The target was an FeS cluster biogenesis domain-containing protein from Bacteroidota.

Target sequence: MKITPEASAELEKILRESEKEGAGIRIFSTRGCCGPSIQMDIAPQPGSEDTIITIGNIDFFIEKSLVSTLSSVTLDYGTNGFKLNGLVSPGKCCN

Starting minibinder sequence: GPLYPYDATVSLFEERTNREVFFEARLYPGEELTDAEIRRVARRFFRLADREARPPGPYTTAFALRDLRTGDQYFFIRRRAQ

Predicted complex (target, then binder):
Amino acid sequence: MKITPEASAELEKILRESEKEGAGIRIFSTRGCCGPSIQMDIAPQPGSEDTIITIGNIDFFIEKSLVSTLSSVTLDYGTNGFKLNGLVSPGKCCN
Amino acid sequence: GPLYPYDATVSLFEERTNREVFFEARLYPGEELTDAEIRRVARRFFRLADREARPPGPYTTAFALRDLRTGDQYFFIRRRAQ
């Protein structure tokens, strides 16, 4: 996974404001019938199925099942908040 | 009928207690959401999550929206002090 300067700066701001030592950005899957829907939020520690990947000054806690999905993805920040670019479009789902 | 599906998720995380709340919905607007509409949906879901907060204490809310036709995924993260 790659991260743009804009996204990195915003995540650093958010983590600094949280005041939790050891906090990072957790990336995990949510329910979705068209393949994984991905959620991102602040977490105080990695989950038991997470791997830790550090990019710049940011610790990411990434569910192991998502590591390959995110390998070619870029995290960006802009008008609509954060966006993951390079995710594979959902195919047919729920069948 | 519904023509443009999105998956929406909002989470709340209370920093002092580690309490977590999740809310999920599938949305079916009549067409692709504009940038302004995406921000309005995020604000609505943030309000829903804020009602679950148990003050005093800082908490974070995070909103994810996935366009199920394109696969594009948007995130909004917001921290609230006490």
């Amino acid at each position: 996974m790659k991260i743009t300067p804009e996204a990195s700066a915003e995540l650093e701001k958010i983590l600094r404001e949280s005041e939790k030592e050891g906090a990072g950005i957790r990336i995990f899957s949510t329910r979705g019938c068209c393949g994984p829907s991905i959620q991102m939020d602040i977490a105080p520690q990695p989950g038991s199925e997470d791997t830790i990947i550090t990019i710049g000054n940011i610790d990411f806690f990434i569910e192991k099942s998502l590591v390959s999905t995110l390998s070619s993805v870029t995290l960006d920040y802009g008008t609509n908040g954060f966006k993951l670019n390079g995710l594979v479009s959902p195919g047919k789902c729920c069948n | 009928g519904p023509l443009y599906p999105y998956d929406a998720t909002v989470s709340l995380f209370e920093e002092r207690t580690n309490r977590e709340v999740f809310f999920e919905a599938r949305l079916y607007p009549g067409e692709e959401l504009t940038d302004a509409e995406i921000r309005r949906v995020a604000r609505r879901f943030f309000r829903l999550a804020d009602r679950e907060a148990r003050p005093p204490g800082p908490y974070t809310t995070a909103f994810a929206l996935r366009d199920l036709r394109t696969g594009d995924q948007y995130f909004f993260i917001r921290r609230r002090a006490q």

Every structure and binding outcome described here was computed, not measured.

The first mutant combined T9V, E24K and A62L, and its predicted effect was to reduce binding relative to the starting design. Binder E24 had formed a salt bridge with target R31, A62 had rested against target D41, and T9 had grazed target Q39. The mutant could not be placed reliably. Lysine facing arginine, or leucine crowding a carboxylate, may have been responsible.

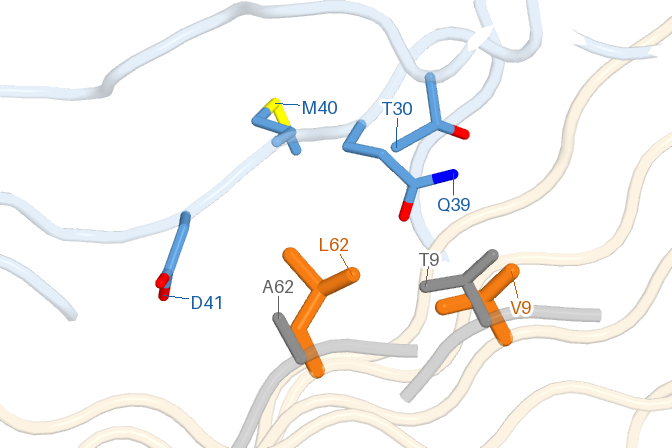
A62L and T9V near target T30, Q39, M40 and D41, with old side chains gray, new ones orange and target residues blue. Only one of the repeated predictions is pictured each time, with dashes for its possible hydrogen bonds; a bond that most other predictions lack is treated as absent in the text.

Once E15K, L68Q and T70A were made, the modelled interaction was severely undermined. In the parent, still the starting design, E15 lay against target S18 and K20, L68 skimmed target P90, and the T70 backbone hydrogen-bonded to target S89. No dependable pose emerged to show which of these loop edits mattered.

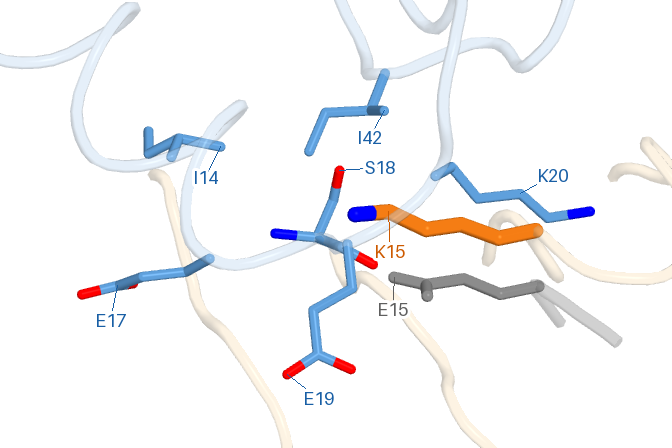
E15K, overlaid on the parent's pose, near target S18, E19 and K20.

Following E15L, A62W and R79K, the target was expected to be bound less well than by the parent. Binder R79 had leaned on target E17 and S18 and hydrogen-bonded to the E17 backbone. Lysine may have lacked that reach, and tryptophan may have been too bulky beside target D41, but the mutant's placement was uncertain.

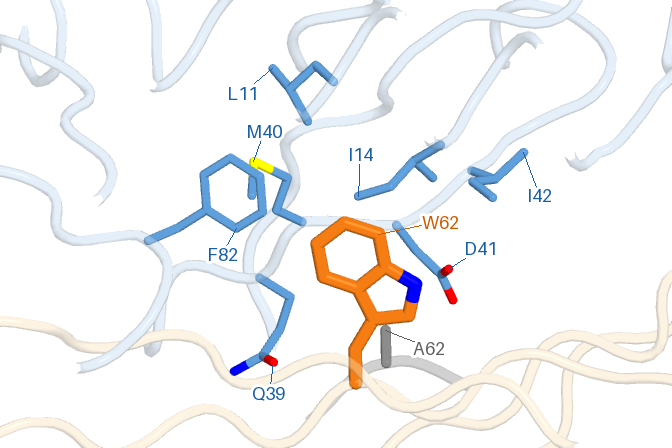
A62W among target Q39, M40, D41 and I42.

What E15D, F75L and R79A did to predicted binding was reduce it sharply. The parent's F75, on strand 4, sat among target I38, Q39, M40, F82 and L84 and paired its backbone with target F82. Leucine probably filled this largely hydrophobic site less well, while alanine could not reproduce arginine's bond to target E17. Without a trustworthy pose, both remained inferences.

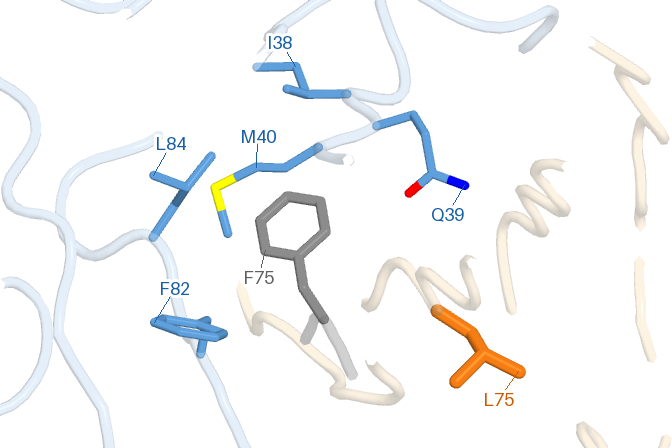
F75L, overlaid on the parent's pose, with target I38, Q39, M40, F82 and L84.

With N18G, E24R and Q73P in place, the computed interaction was weakened. Binder Q73 had hydrogen-bonded to the backbone of target I38 and paired main chains with target L84, whereas N18 only brushed the target. Proline lacks an amide hydrogen and fits strands poorly, making it a plausible cause, though no clear binding mode was obtained.

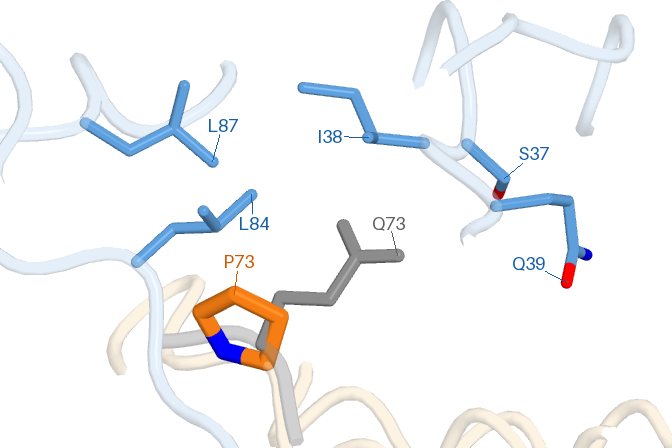
Q73P beside target S37, I38, L84 and L87.

Following Y74F, the target was predicted to be bound far better, and this mutant became the parent. Both rings lay against target N80 and K83, so local contacts did not explain the gain; perhaps the hydroxyl at the ring's tip was poorly accommodated. Elsewhere, binder D7 reached target G32 and C33, while binder S11, F13 and I77 lost contacts with target D41, P44 and I14, respectively.

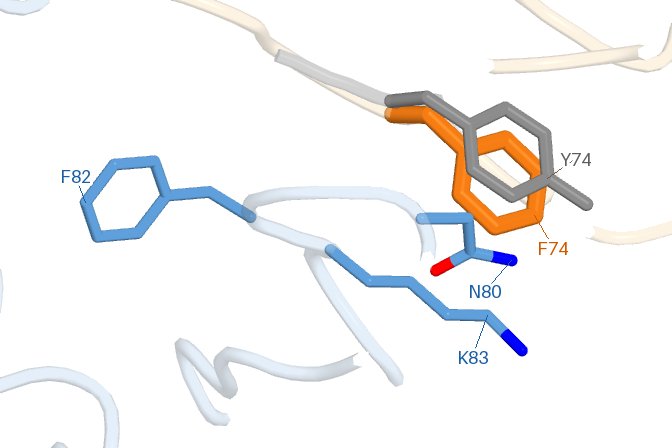
Y74F next to target N80, F82 and K83.

The effect of N18E, F23E, I77D and R79H was a large drop in predicted binding. In the parent, N18 touched target P44, F23 met target R31, I77 covered target M40, D41 and I42, and R79 met target S18. The mutant found no convincing pose. Aspartate at 77 would have put a negative charge beside hydrophobic residues and another carboxylate, a likely but unisolated cost.

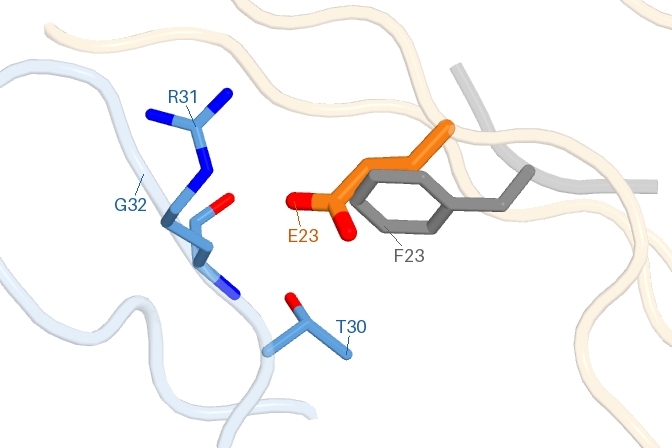
F23E near target T30, R31 and G32.

Once N18G, T70S and Q73H were made, the modelled interaction was strengthened, and all three were carried forward. Binder H73 kept the backbone pairing with target L84 and lay against target L87, giving up glutamine's hydrogen bonds to target S37 and I38. G18 and S70 had little contact with the target. Binder E15 gained hydrogen bonds to target S18 and E19, as did the T17 backbone to target Q45. No single edit could be credited.

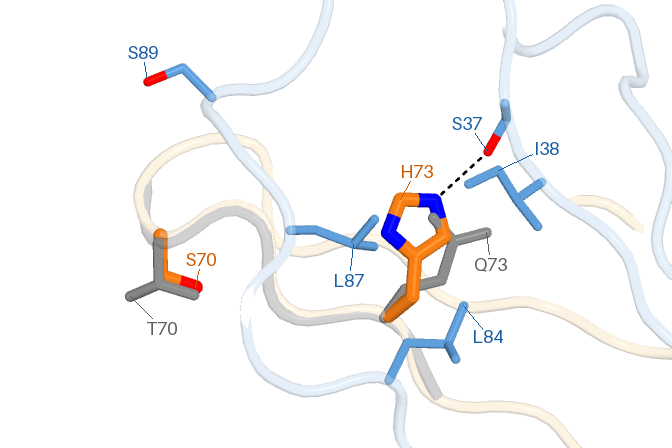
Q73H and T70S with target S37, I38, L84, L87 and S89.

After F75V, the target was expected to be held less tightly than by the parent. Valine retained the backbone bond to target F82 and contact with target M40, but lost the ring's packing against target I38, Q39, F82 and L84. Binder D7 also let go, and new contacts elsewhere, including a salt bridge from binder E20 to target R26, did not compensate. This single edit suggested that the site needed filling as well as backbone pairing.

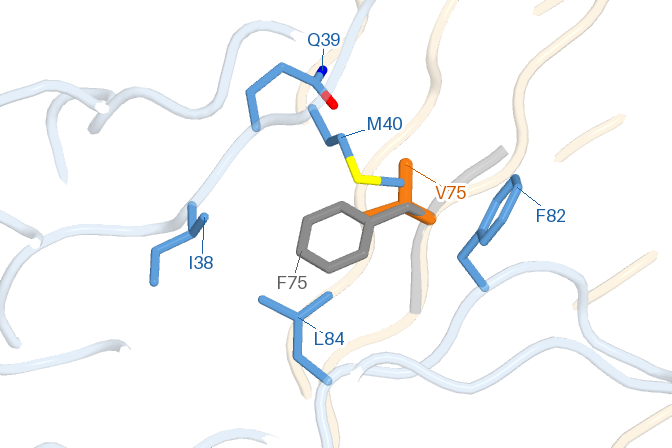
F75V among target I38, Q39, M40, F82 and L84.

What E15F, A25H and D35T did to computed binding was lower it greatly. Binder F15 exchanged hydrogen bonds with target S18 and E19 for packing against target K20, I42 and P44. H25 lost alanine's contact with target G32, and binder D7 left target G32 and C33, while T35 still hydrogen-bonded to target N80. The added hydrophobic surface may not have repaid the lost polar contacts.

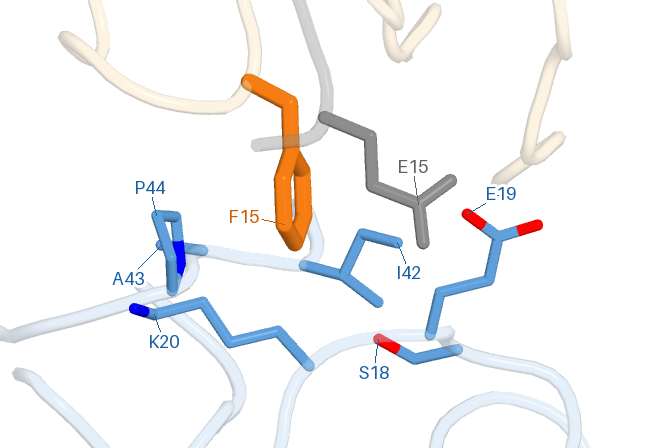
E15F near target S18, E19, K20, I42 and P44.

With P5A, F13R, F22R and E24R made, the predicted interaction was stronger, and this mutant became the parent. Binder F13 had rested on target F28 and D41; R13 instead formed a salt bridge with D41 and a hydrogen bond to the backbone of target I42. R24 grazed target T30, A5 and R22 made no lasting contact, and D7 disengaged. Pairing with the target's aspartate was the likeliest benefit, although it was not tested alone.

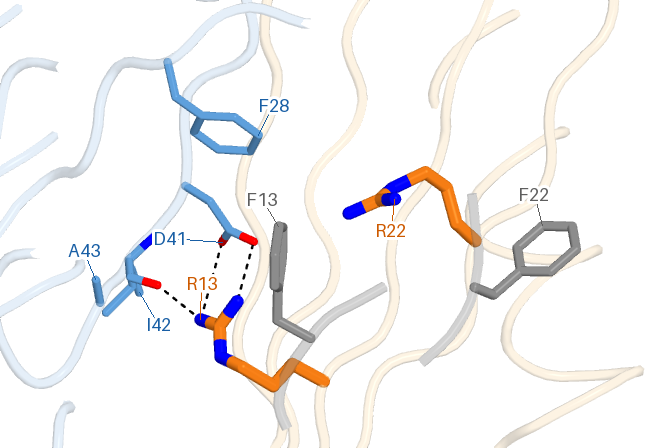
F13R and F22R with target F28, D41, I42 and A43.

Following A36L, S70G, F74Y and R79A, the target was predicted to be bound far worse. The parent's A36 and S70 hardly engaged it, but R79 spanned target I14, E17, S18 and I42. The mutant's pose was unresolved. Shortening that arginine may have added to the cost of restoring the hydroxyl at binder position 74, whose removal had helped earlier.

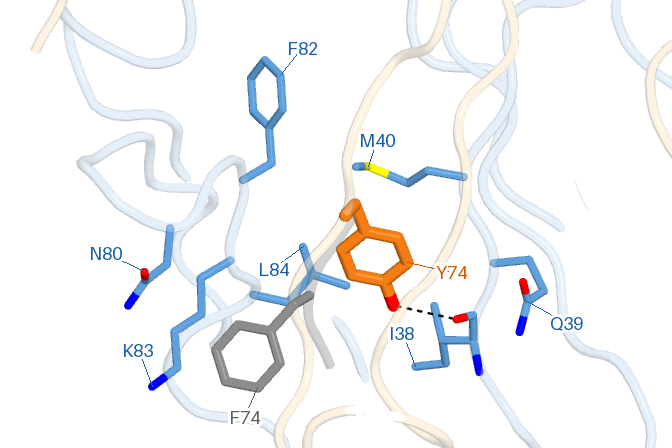
F74Y with target N80, F82, K83 and L84.

The modelled effect of E20R, T60I, H73R and F74Y was to cut binding steeply. Binder R20 turned a like-charge approach to target D41 into a salt bridge, and I60 and Y74 kept their predecessors' partners. However, R73 lost the hydrogen bond to the backbone of target I38, and binder R66 lost contacts with target G35 and S37. Those losses, or the returning hydroxyl, apparently outweighed the better charge match.

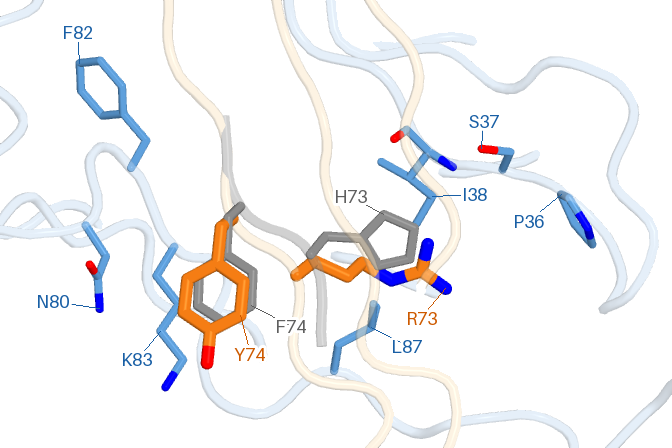
H73R and F74Y beside target I38, N80, K83 and L87.

Once F76Y was made, the computed interaction was undermined. Tyrosine still lay on target N80 and G81 and added hydrogen bonds to the backbone of target T79, N80 and G81, while the binder's own I38 lost contact with target N80. The new bonds may not have repaid the cost of stripping water from the hydroxyl, or may have disturbed the packing around this target loop.

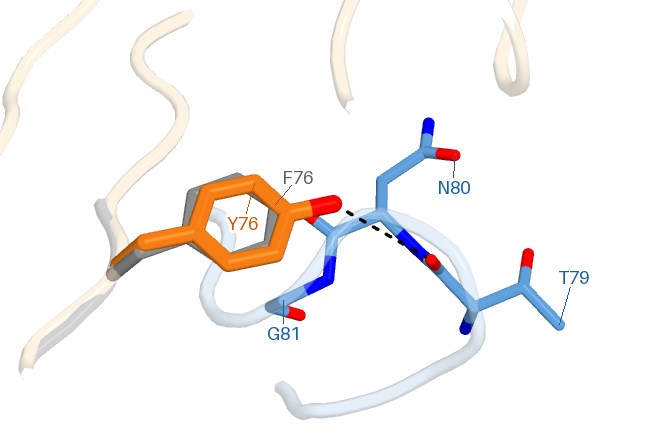
F76Y against target T79, N80 and G81.

Following A64M, the target was expected to be bound about as well as by the parent, which was retained. Alanine had only skimmed target I38 and Q39. Methionine settled against Q39, but binder T9 lost that same partner and binder R66 slipped off target S37, suggesting an even trade.

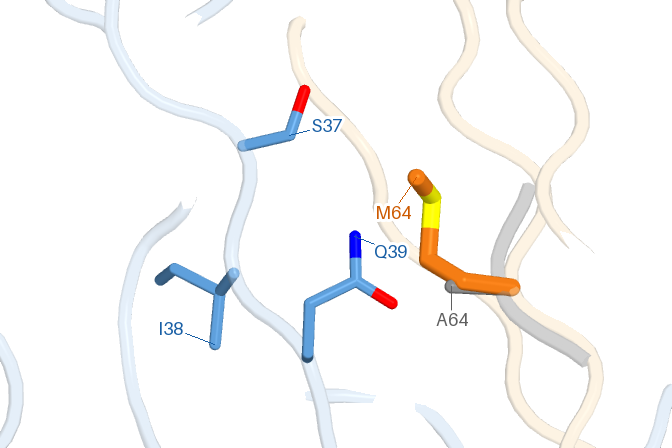
A64M near target S37, I38 and Q39.

Together, D35N, F74N and R79P did essentially nothing to predicted binding and were not kept. Binder N35 preserved the hydrogen bond to target N80, and N74 replaced ring packing on target N80 and K83 with a bond to the N80 backbone. P79 still touched target I14 and E17 but lost arginine's other contacts. Neither F74 nor R79 therefore seemed indispensable, though gains and losses may have cancelled.

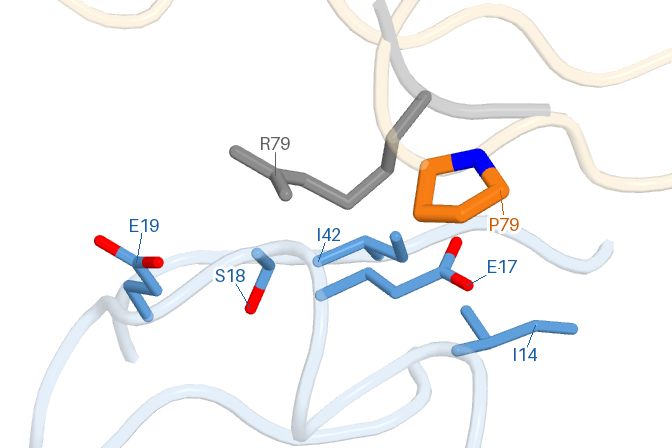
R79P with target I14, E17, S18 and I42.

Once R13A, R66P and F75V were made, the modelled interaction was much weaker. The edits removed the binder's salt bridge to target D41, the arginine that bonded to the backbone of target C34 and G35, and the ring in the hydrophobic site. No reliable complex emerged. F75V had been harmful alone, and the other edits probably compounded it.

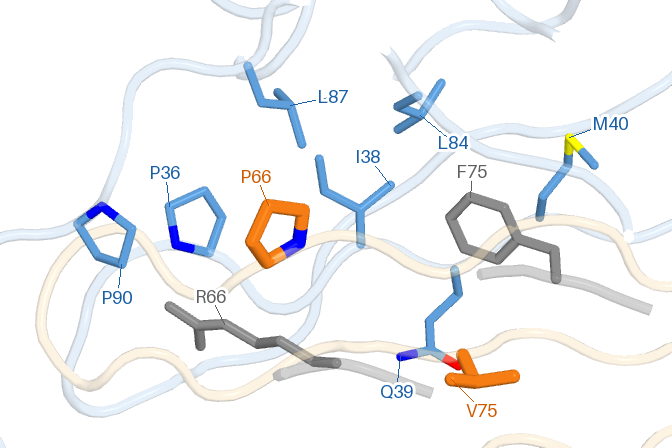
R66P and F75V, overlaid on the parent's pose, near target P36, I38, M40 and L84.

The best design carried P5A, F13R, N18G, F22R, E24R, T70S, Q73H and Y74F. It was predicted to bind far better than the start, with a confidently modelled interface.

Final sequence: GPLYAYDATVSLREERTGREVRFRARLYPGEELTDAEIRRVARRFFRLADREARPPGPYTTAFALRDLRSGDHFFFIRRRAQ

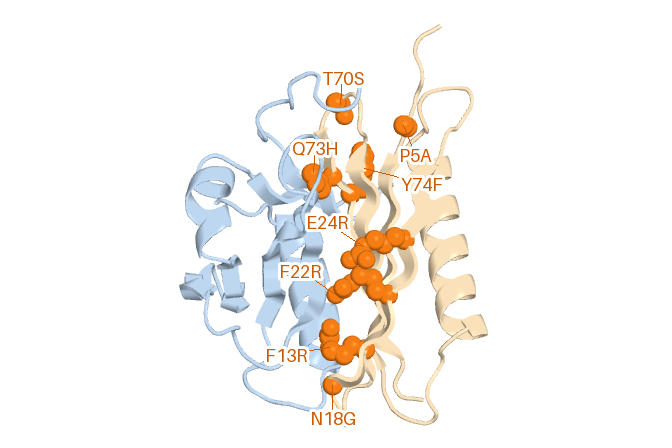
The final complex, with the target pale blue, the binder pale orange and side chains that differ from the start as orange spheres.

The predictions favored an interface built on binder strand 4. At its centre, F75 paired with the backbone of target F82 and filled the site lined by target I38, M40, F82 and L84. On either side, around target N80, positions 74 and 76 both did better with phenylalanine than tyrosine, although N74 was tolerated in combination. Evidence from grouped edits was less direct, but favored histidine at 73 beside target I38 and L87, a hydrophobic residue at 77 over target M40 and I42, and arginine at 13 facing target D41. Binder R66 and R79 supplied hydrogen bonds to the target backbone, and position 35 a polar partner for target N80.

The predictions argued against smaller side chains at binder position 75 and tyrosine at 74 or 76. Less certainly, they disfavored proline at 66 or 73, bulk at 62, aspartate at 77 and alanine at 79. An added hydrogen bond or salt bridge was not in itself enough to improve predicted binding.